Designing a nanobody against an NlpC/P60 domain-containing protein

The target is an NlpC/P60 domain-containing protein from Actinomycetes.

Target sequence: MKIATVTAPVATLWSRPDAPRPGVDAAALGPCSDARSWVAGLDDTGRMYTGVLTQLLHGEQVLIEEVRDGWARVVATEQPAAKLDPRGYPGWLPLDQLSVRETADGGPPVIDPVAALAAARAWRGTPYVWGGLTPYGIDCSGLVHLAYRQLGVTMPRDADDQRAATADVPLGGERPGDLYFFGPGDGTVAHVGFVTAPPHPDGTRHMLHACGDAHLVIEEPLRPHRVATLIGAGRVTR

Starting nanobody, numbered sequentially along the chain: QVQLQESGGGLVQPGGSLRLSCAASGTIFEDLVLGWYRQAPGKERELVASININGVTYYAESVEGRFTISRDNVKNTLYLQMNSLKPEDTAMYYCRDFLYGSWGQGTQVTVSS

Structure prediction before any mutation:
Amino acid sequence: MKIATVTAPVATLWSRPDAPRPGVDAAALGPCSDARSWVAGLDDTGRMYTGVLTQLLHGEQVLIEEVRDGWARVVATEQPAAKLDPRGYPGWLPLDQLSVRETADGGPPVIDPVAALAAARAWRGTPYVWGGLTPYGIDCSGLVHLAYRQLGVTMPRDADDQRAATADVPLGGERPGDLYFFGPGDGTVAHVGFVTAPPHPDGTRHMLHACGDAHLVIEEPLRPHRVATLIGAGRVTR
Amino acid sequence: QVQLQESGGGLVQPGGSLRLSCAASGTIFEDLVLGWYRQAPGKERELVASININGVTYYAESVEGRFTISRDNVKNTLYLQMNSLKPEDTAMYYCRDFLYGSWGQGTQVTVSS
């Protein structure tokens, strides 16, 4: 096992080495990957492709477990995914997007949900891309992950792990900067957003989230299906 | 590594105007989501305004209608046009990159008669 650092501007983490779509995903590959061109070449359906697991920014660290035919099987150690691997988010990316280990040093983590919400608001209008973590496209849990990264806090990459990493907040007690979690009622956590205000006197709730249905990061009242699927609220405390 | 350098701060009377600039280097400027924070003495930093890669903006309620954020992708510069300044706007103003988390060193704005 070898430690490496992302040297491409953006490294997409793929489910398999053959997951990139021929004639579609080429701009996401190679040492000079081009996230702008990649997202611009995708229609709305193409932006929901689950062969994309997440994305890593320049300077992120990985563990290389295996190298095969120019691909690396890696663990993204700065994107916790405890349900998948206790070390971080596992997947595949081109070996030529990696090189000699570098460490990014941040100051001590700042546990400040209000500041995380403020950072997340800067992303309003960013397109929704499943697995996205760039200004060209981001998903619901990616927005939370990246907003907290700005404060030196390493949040899990996926919404279900994010719920597990937060302290439960009884509904009615949530405050700006907390997180709302949503699911279909079978125990899954399918969506997450930032609480933007205390519940209004009429019971209305508001959030900032990357919304697949709206195709962008938006601050809005909870839509009827979000009200119906609201599991609970959580607060980052560590 | 993103480098951010603010300029344009100074002393101004209430009702006056200033334009802050933030020069960015070390990355592709048009890939950045950018914004301005401010920190008044004894207070925490607060987000004032932000602008994404497509020009979509956000403003804090306290400055909406008075401040205008803009970006010039040719000059690699972020701007904050501050009009109708109030003593409450007195703060150190910081440029922020929301992709890599970089801060500028800050520029002081003082609104005083």

All structures and binding effects described here are computed, and only experiments could confirm them.

1. What does p.Asp31Asn do in the nanobody's CDR1? The swap is computed to be strongly unfavorable, so the starting design remains the parent. Asp31 forms a salt bridge with target Arg36 and also lies against target Tyr136, to which it hydrogen-bonds. Asparagine has almost the same shape and keeps the Tyr136 contacts, but it has no charge to pair with the arginine. Losing that pairing probably explains the cost, which comes even though binder Glu44 is no longer near the similarly charged target Asp112.

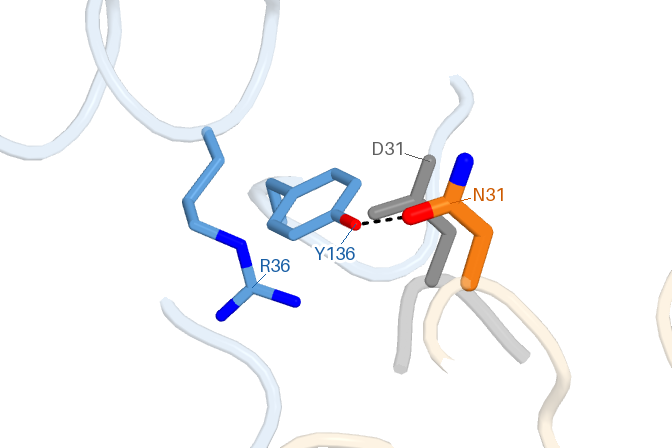
The p.Asp31Asn swap near target Arg36 and Tyr136, with the old side chain in gray, the new one in orange and target residues in blue. Only one of the repeated predictions is pictured each time, with dashes for its possible hydrogen bonds; the text follows the consensus of the predictions, so the two can differ.

2. How does p.Ser50Gly fare in CDR2? The modelled interaction gets weaker, and the parent stays. Ser50 rests against Ala122 in a target helix, whereas glycine makes no consistent contact. Even a small side chain seems useful for filling the space beside this alanine.

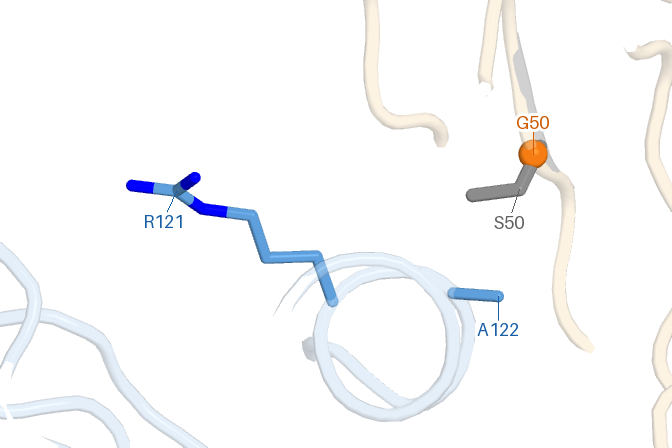
The p.Ser50Gly swap beside target Arg121 and Ala122.

3. What follows from p.Val33Ser in CDR1? It is expected to hurt badly and is dropped. Val33 nestles among target Ala122, Trp123 and Pro135, a largely nonpolar patch that suits its branched hydrocarbon side chain. Serine is smaller and polar, so it would probably cover this patch poorly. The variant has no reliably predicted binding position, which leaves its contacts unknown.

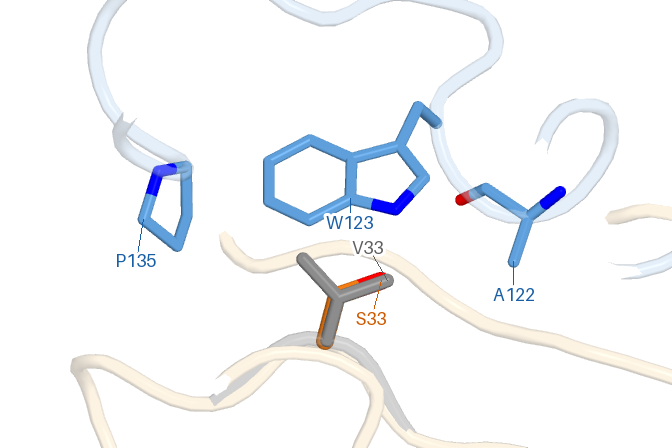
The p.Val33Ser variant laid onto the parent's pose, with target Ala122, Trp123 and Pro135.

4. And p.Ile53Gln, in CDR2? The calculation heavily disfavors it, leaving the parent unchanged. Ile53 lies against the rings of Pro135 and Tyr136 in a target loop. With glutamine, the nanobody cannot be placed with confidence. A long side chain ending in a polar amide may be a poor match for those ring surfaces.

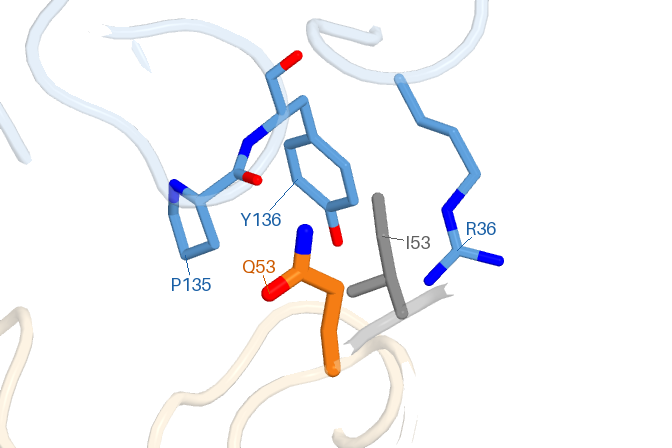
The p.Ile53Gln swap with target Arg36, Pro135 and Tyr136.

5. What happens when p.Glu30Asn in CDR1 joins p.Asn52His and p.Ile53Met in CDR2? Predicted binding is essentially unchanged, and none is kept. Binder position 30 only grazes target Arg36 and Tyr136 with either residue. His52 gives up the hydrogen bond from Asn52 to the backbone of target Arg124, instead bonding to Thr126 and leaning on Trp123 and Pro135. Met53 preserves the nonpolar contact with Pro135 and Tyr136.

Elsewhere, binder Asn54 and Tyr100 gain hydrogen bonds to the target backbone at Gly125 and Pro9, respectively, and binder Arg96 settles against target Gln150. The extra contacts bring no net predicted gain, and the individual effects cannot be separated.

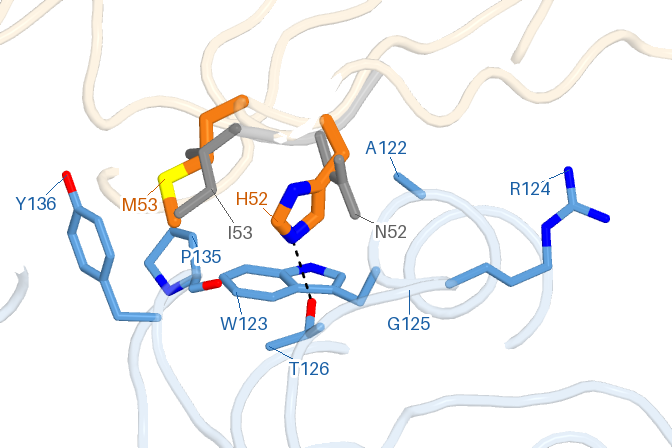
The p.Asn52His and p.Ile53Met swaps with target Ala122 through Thr126, Pro135 and Tyr136.

6. Where does p.Tyr58Glu, in CDR2, lead? It is expected to reduce affinity, so tyrosine stays. Tyr58 lies along target Arg121 and Arg124. Glutamate keeps contact with Arg124 and forms a salt bridge to it, but loses Arg121. Binder Glu30 also gains a salt bridge to target Arg36, binder Arg96 meets target Gln150 more closely, and binder Glu44 is no longer near target Asp112. Despite the better charge pairing, a broad ring against Arg121 appears to be worth more, perhaps because exposed salt bridges compete with water.

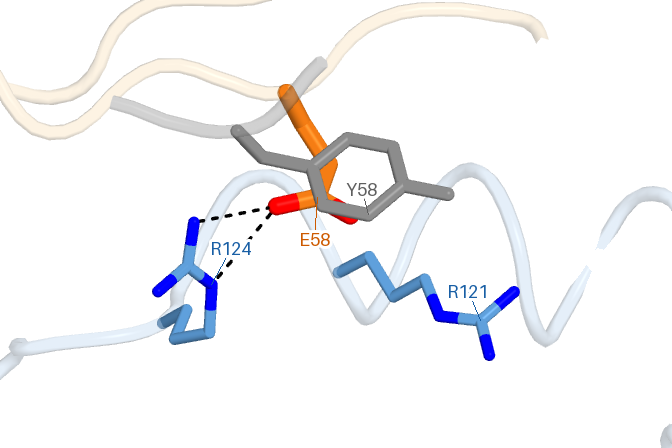
The p.Tyr58Glu swap beside target Arg121 and Arg124.

7. What is the effect of p.Asn54Phe in CDR2? The modelled interaction gets stronger, and this variant becomes the parent. Asn54 only brushes Pro127 in a target loop, while phenylalanine sits against it. Aromatic rings pair well with proline's ring, so the gain plausibly comes from covering nonpolar surface that was little used.

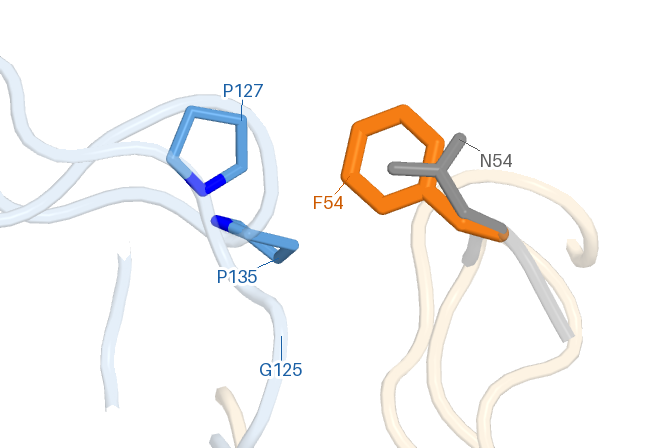
The p.Asn54Phe swap with target Gly125, Pro127 and Pro135.

8. How does p.Ile53Thr do next to Phe54? It is computed to be favorable and is carried forward. Threonine retains isoleucine's contacts with target Pro135 and Tyr136 and adds a hydrogen bond to the Pro135 backbone. The backbone of binder Glu30 now bonds to Tyr136, while binder Arg96 loses its bond to the side chain of target Gln150. Unlike glutamine, threonine is short and branched close to the backbone, which may let it keep the fit while placing a polar group beside a partner.

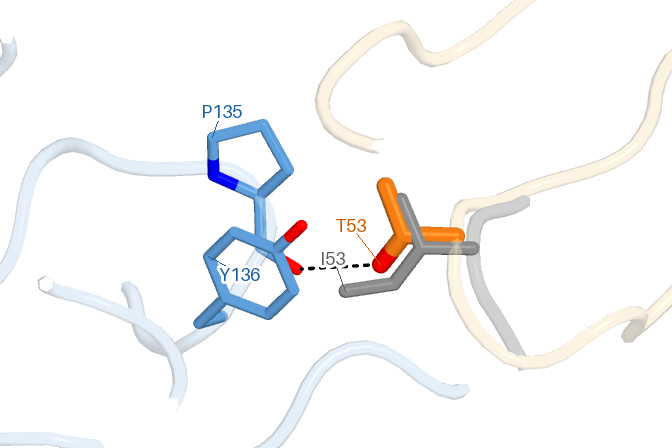
The p.Ile53Thr swap against target Pro135 and Tyr136.

9. What comes of p.Asn52Gly in CDR2? The calculation strongly disfavors the swap, and the parent keeps Asn52. Asparagine hydrogen-bonds to the backbone of target Arg124, whereas glycine offers only a faint contact with target Ala122. Removing the side chain probably takes away a polar anchor, and may also loosen the binder's loop.

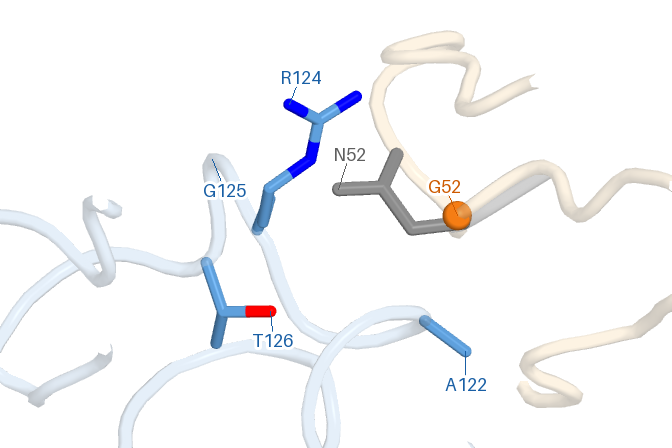
The p.Asn52Gly swap with target Ala122, Arg124, Gly125 and Thr126.

10. What about p.Asn52Trp at the same position? Expected affinity falls sharply, so this swap is set aside too. No dependable pose emerges to show what replaces the bond to target Arg124. Tryptophan may be too bulky beside this loop, where the smaller histidine found another hydrogen bond and was tolerated in combination.

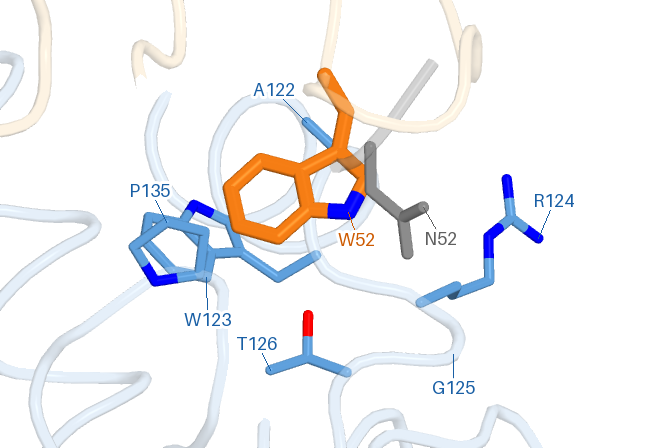
The p.Asn52Trp swap with target Ala122 through Thr126 and Pro135.

11. How does the design respond to p.Gly101Tyr in CDR3? The modelled interaction gets much weaker, and glycine is retained. In the parent, Gly101 makes only glancing contact with target Gln150. Tyrosine reaches both Arg149 and Gln150, but neighboring binder Tyr100 loses its contact with target Leu57. The new ring may displace CDR3, or the loop may need a backbone shape that glycine adopts more easily.

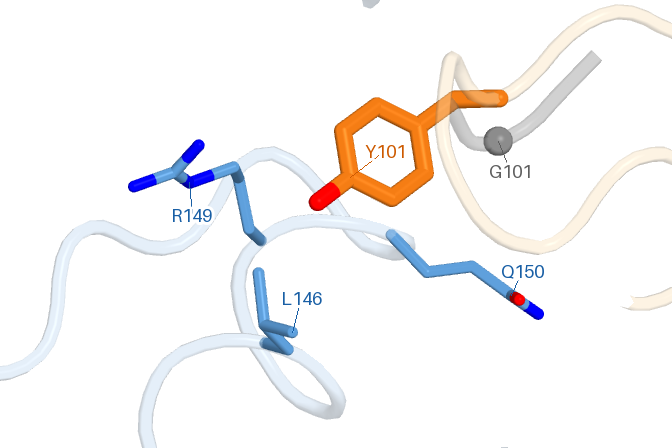
The p.Gly101Tyr swap near target Leu146, Arg149 and Gln150.

12. What does p.Phe98Asn bring to CDR3? It is expected to hurt and is not adopted. Phe98 covers target Ala119, Ala122 and Gln150, with a backbone hydrogen bond to Gln150. Asn98 keeps that bond and adds a backbone bond to Trp123, but of the surface it retains only Ala122. Binder Arg96 regains its bond to the Gln150 side chain, while binder Tyr58 loses target Arg121. The added hydrogen bonds apparently cannot replace a ring fitted against the helical alanines.

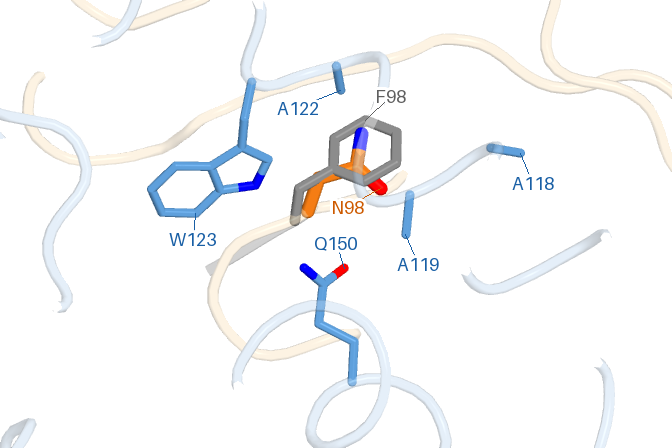
The p.Phe98Asn swap with target Ala118, Ala119, Ala122, Trp123 and Gln150.

13. How does p.Phe98Trp compare with the parent? It is computed to be very unfavorable, so Phe98 remains. The prediction yields no trustworthy arrangement of the complex. Tryptophan's larger ring system may not fit the space that phenylalanine occupies among target Ala119, Ala122 and Gln150. Together with round 12, this suggests that both size and nonpolar character matter here.

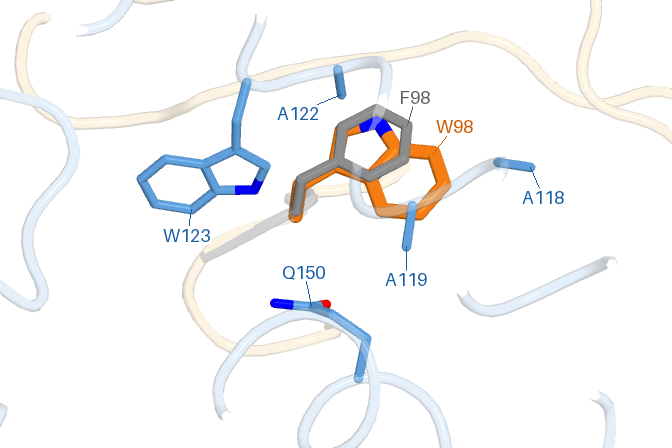
The p.Phe98Trp swap with target Ala118, Ala119, Ala122, Trp123 and Gln150.

14. What changes with p.Arg96Ser in CDR3? Predicted affinity drops, and the parent stands. Arg96 hydrogen-bonds to the backbone of target Gln150, whereas serine bonds to that residue's side chain. Binder Phe98 gains contact with target Trp123 but loses its own backbone bond to Gln150. These exchanges do not clearly explain the decline, though serine may leave too much space unfilled.

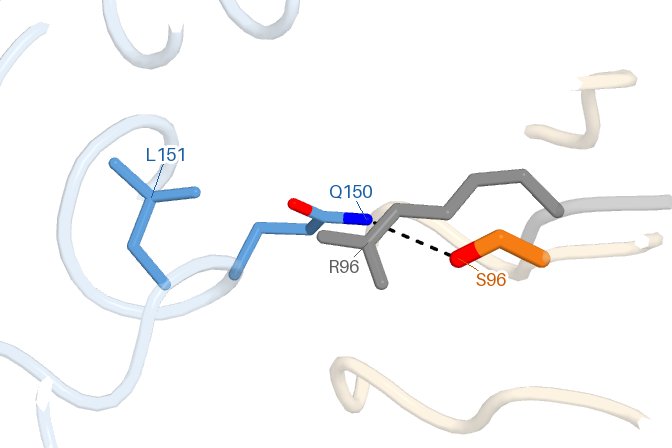
The p.Arg96Ser swap beside target Gln150 and Leu151.

15. What do p.Thr53Val and p.Tyr58Trp in CDR2 do together with p.Arg96His in CDR3? The combination is expected to enhance affinity and becomes the parent. Val53 stays against target Pro135 and Tyr136 without threonine's hydrogen bond, so that bond is dispensable in this setting. Trp58 keeps tyrosine's contact with target Arg121 and leaves Arg124, which now bonds to the backbone of binder Thr57.

His96 trades arginine's bond to the backbone of target Gln150 for one to its side chain, and binder Phe98 loses its backbone bond there. Serine made the same trade, so that pattern alone cannot explain either result. No single swap can be credited with the gain.

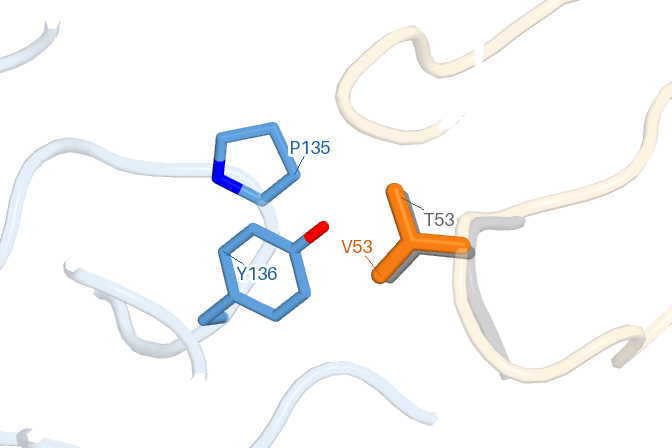
The p.Thr53Val swap against target Pro135 and Tyr136.

16. What results from combining p.Asp31Asn, p.Asn52Phe and p.Gly101Pro, one in each CDR? The set is strongly disfavored by the calculation and is discarded. The nanobody adopts a different pose. Asn31 loses the contacts Asp31 made with target Tyr136 and only skims Pro135. Phe52 lies against target Trp123 and Gln150 instead of bonding to the Arg124 backbone. Where Gly101 grazed Gln150, Pro101 makes a backbone hydrogen bond with target Ala104. Each position has proved sensitive before, but the blame cannot be apportioned.

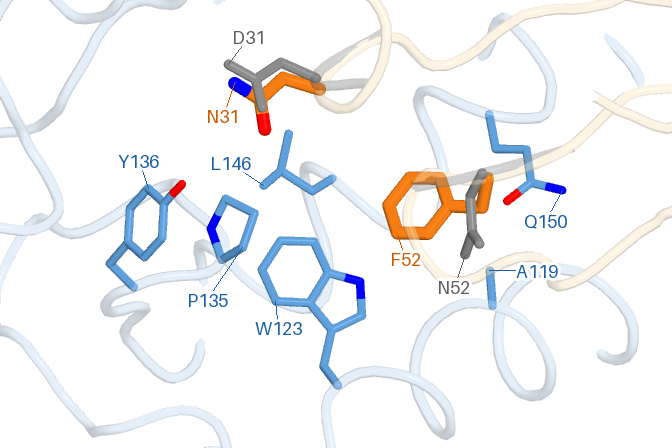
The p.Asn52Phe and p.Asp31Asn swaps, with the parent laid onto the new pose, among target Ala119, Trp123, Pro135, Tyr136, Leu146 and Gln150.

The best design overall comes from round 15. It differs from the start by p.Ile53Val, p.Asn54Phe, p.Tyr58Trp and p.Arg96His, has a confidently modelled interface and is predicted to bind far better.

Final sequence: QVQLQESGGGLVQPGGSLRLSCAASGTIFEDLVLGWYRQAPGKERELVASINVFGVTWYAESVEGRFTISRDNVKNTLYLQMNSLKPEDTAMYYCHDFLYGSWGQGTQVTVSS

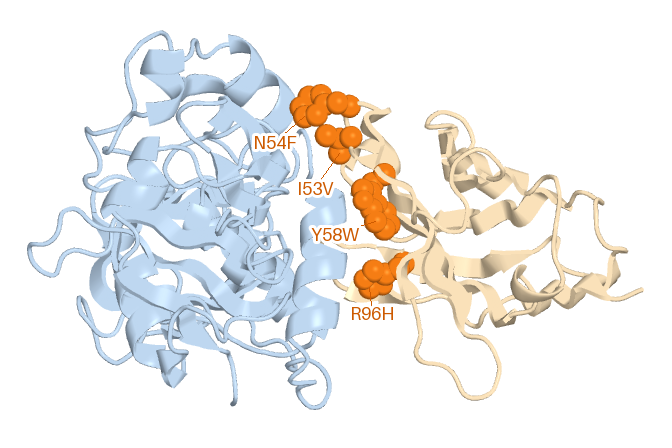
The whole final complex, with the target in pale blue, the binder in pale orange and side chains that differ from the start as orange spheres.

What does this target want from a binder? The predictions favor well-fitted nonpolar side chains over target Ala119, Ala122, Trp123 and Pro135, supplied by binder Val33, Phe98 and the untested Leu99. They favor a compact, branched threonine or valine at binder position 53 against Pro135 and Tyr136, phenylalanine at 54 against Pro127, and an aromatic ring at 58 against Arg121.

Around that core, they favor keeping binder Asp31 beside target Tyr136, Ser50 beside Ala122, Asn52 at the Arg124 backbone and Gly101 in CDR3. Position 96 appears to suit a polar side chain larger than serine that bonds to Gln150, though histidine was tested only in combination.

The calculations argue against tryptophan at binder positions 52 and 98, glycine at 50 and 52, serine at 33, glutamine at 53, tyrosine at 101 and neutralizing Asp31. They also disfavor giving up a well-placed aromatic ring for an extra salt bridge or hydrogen bond.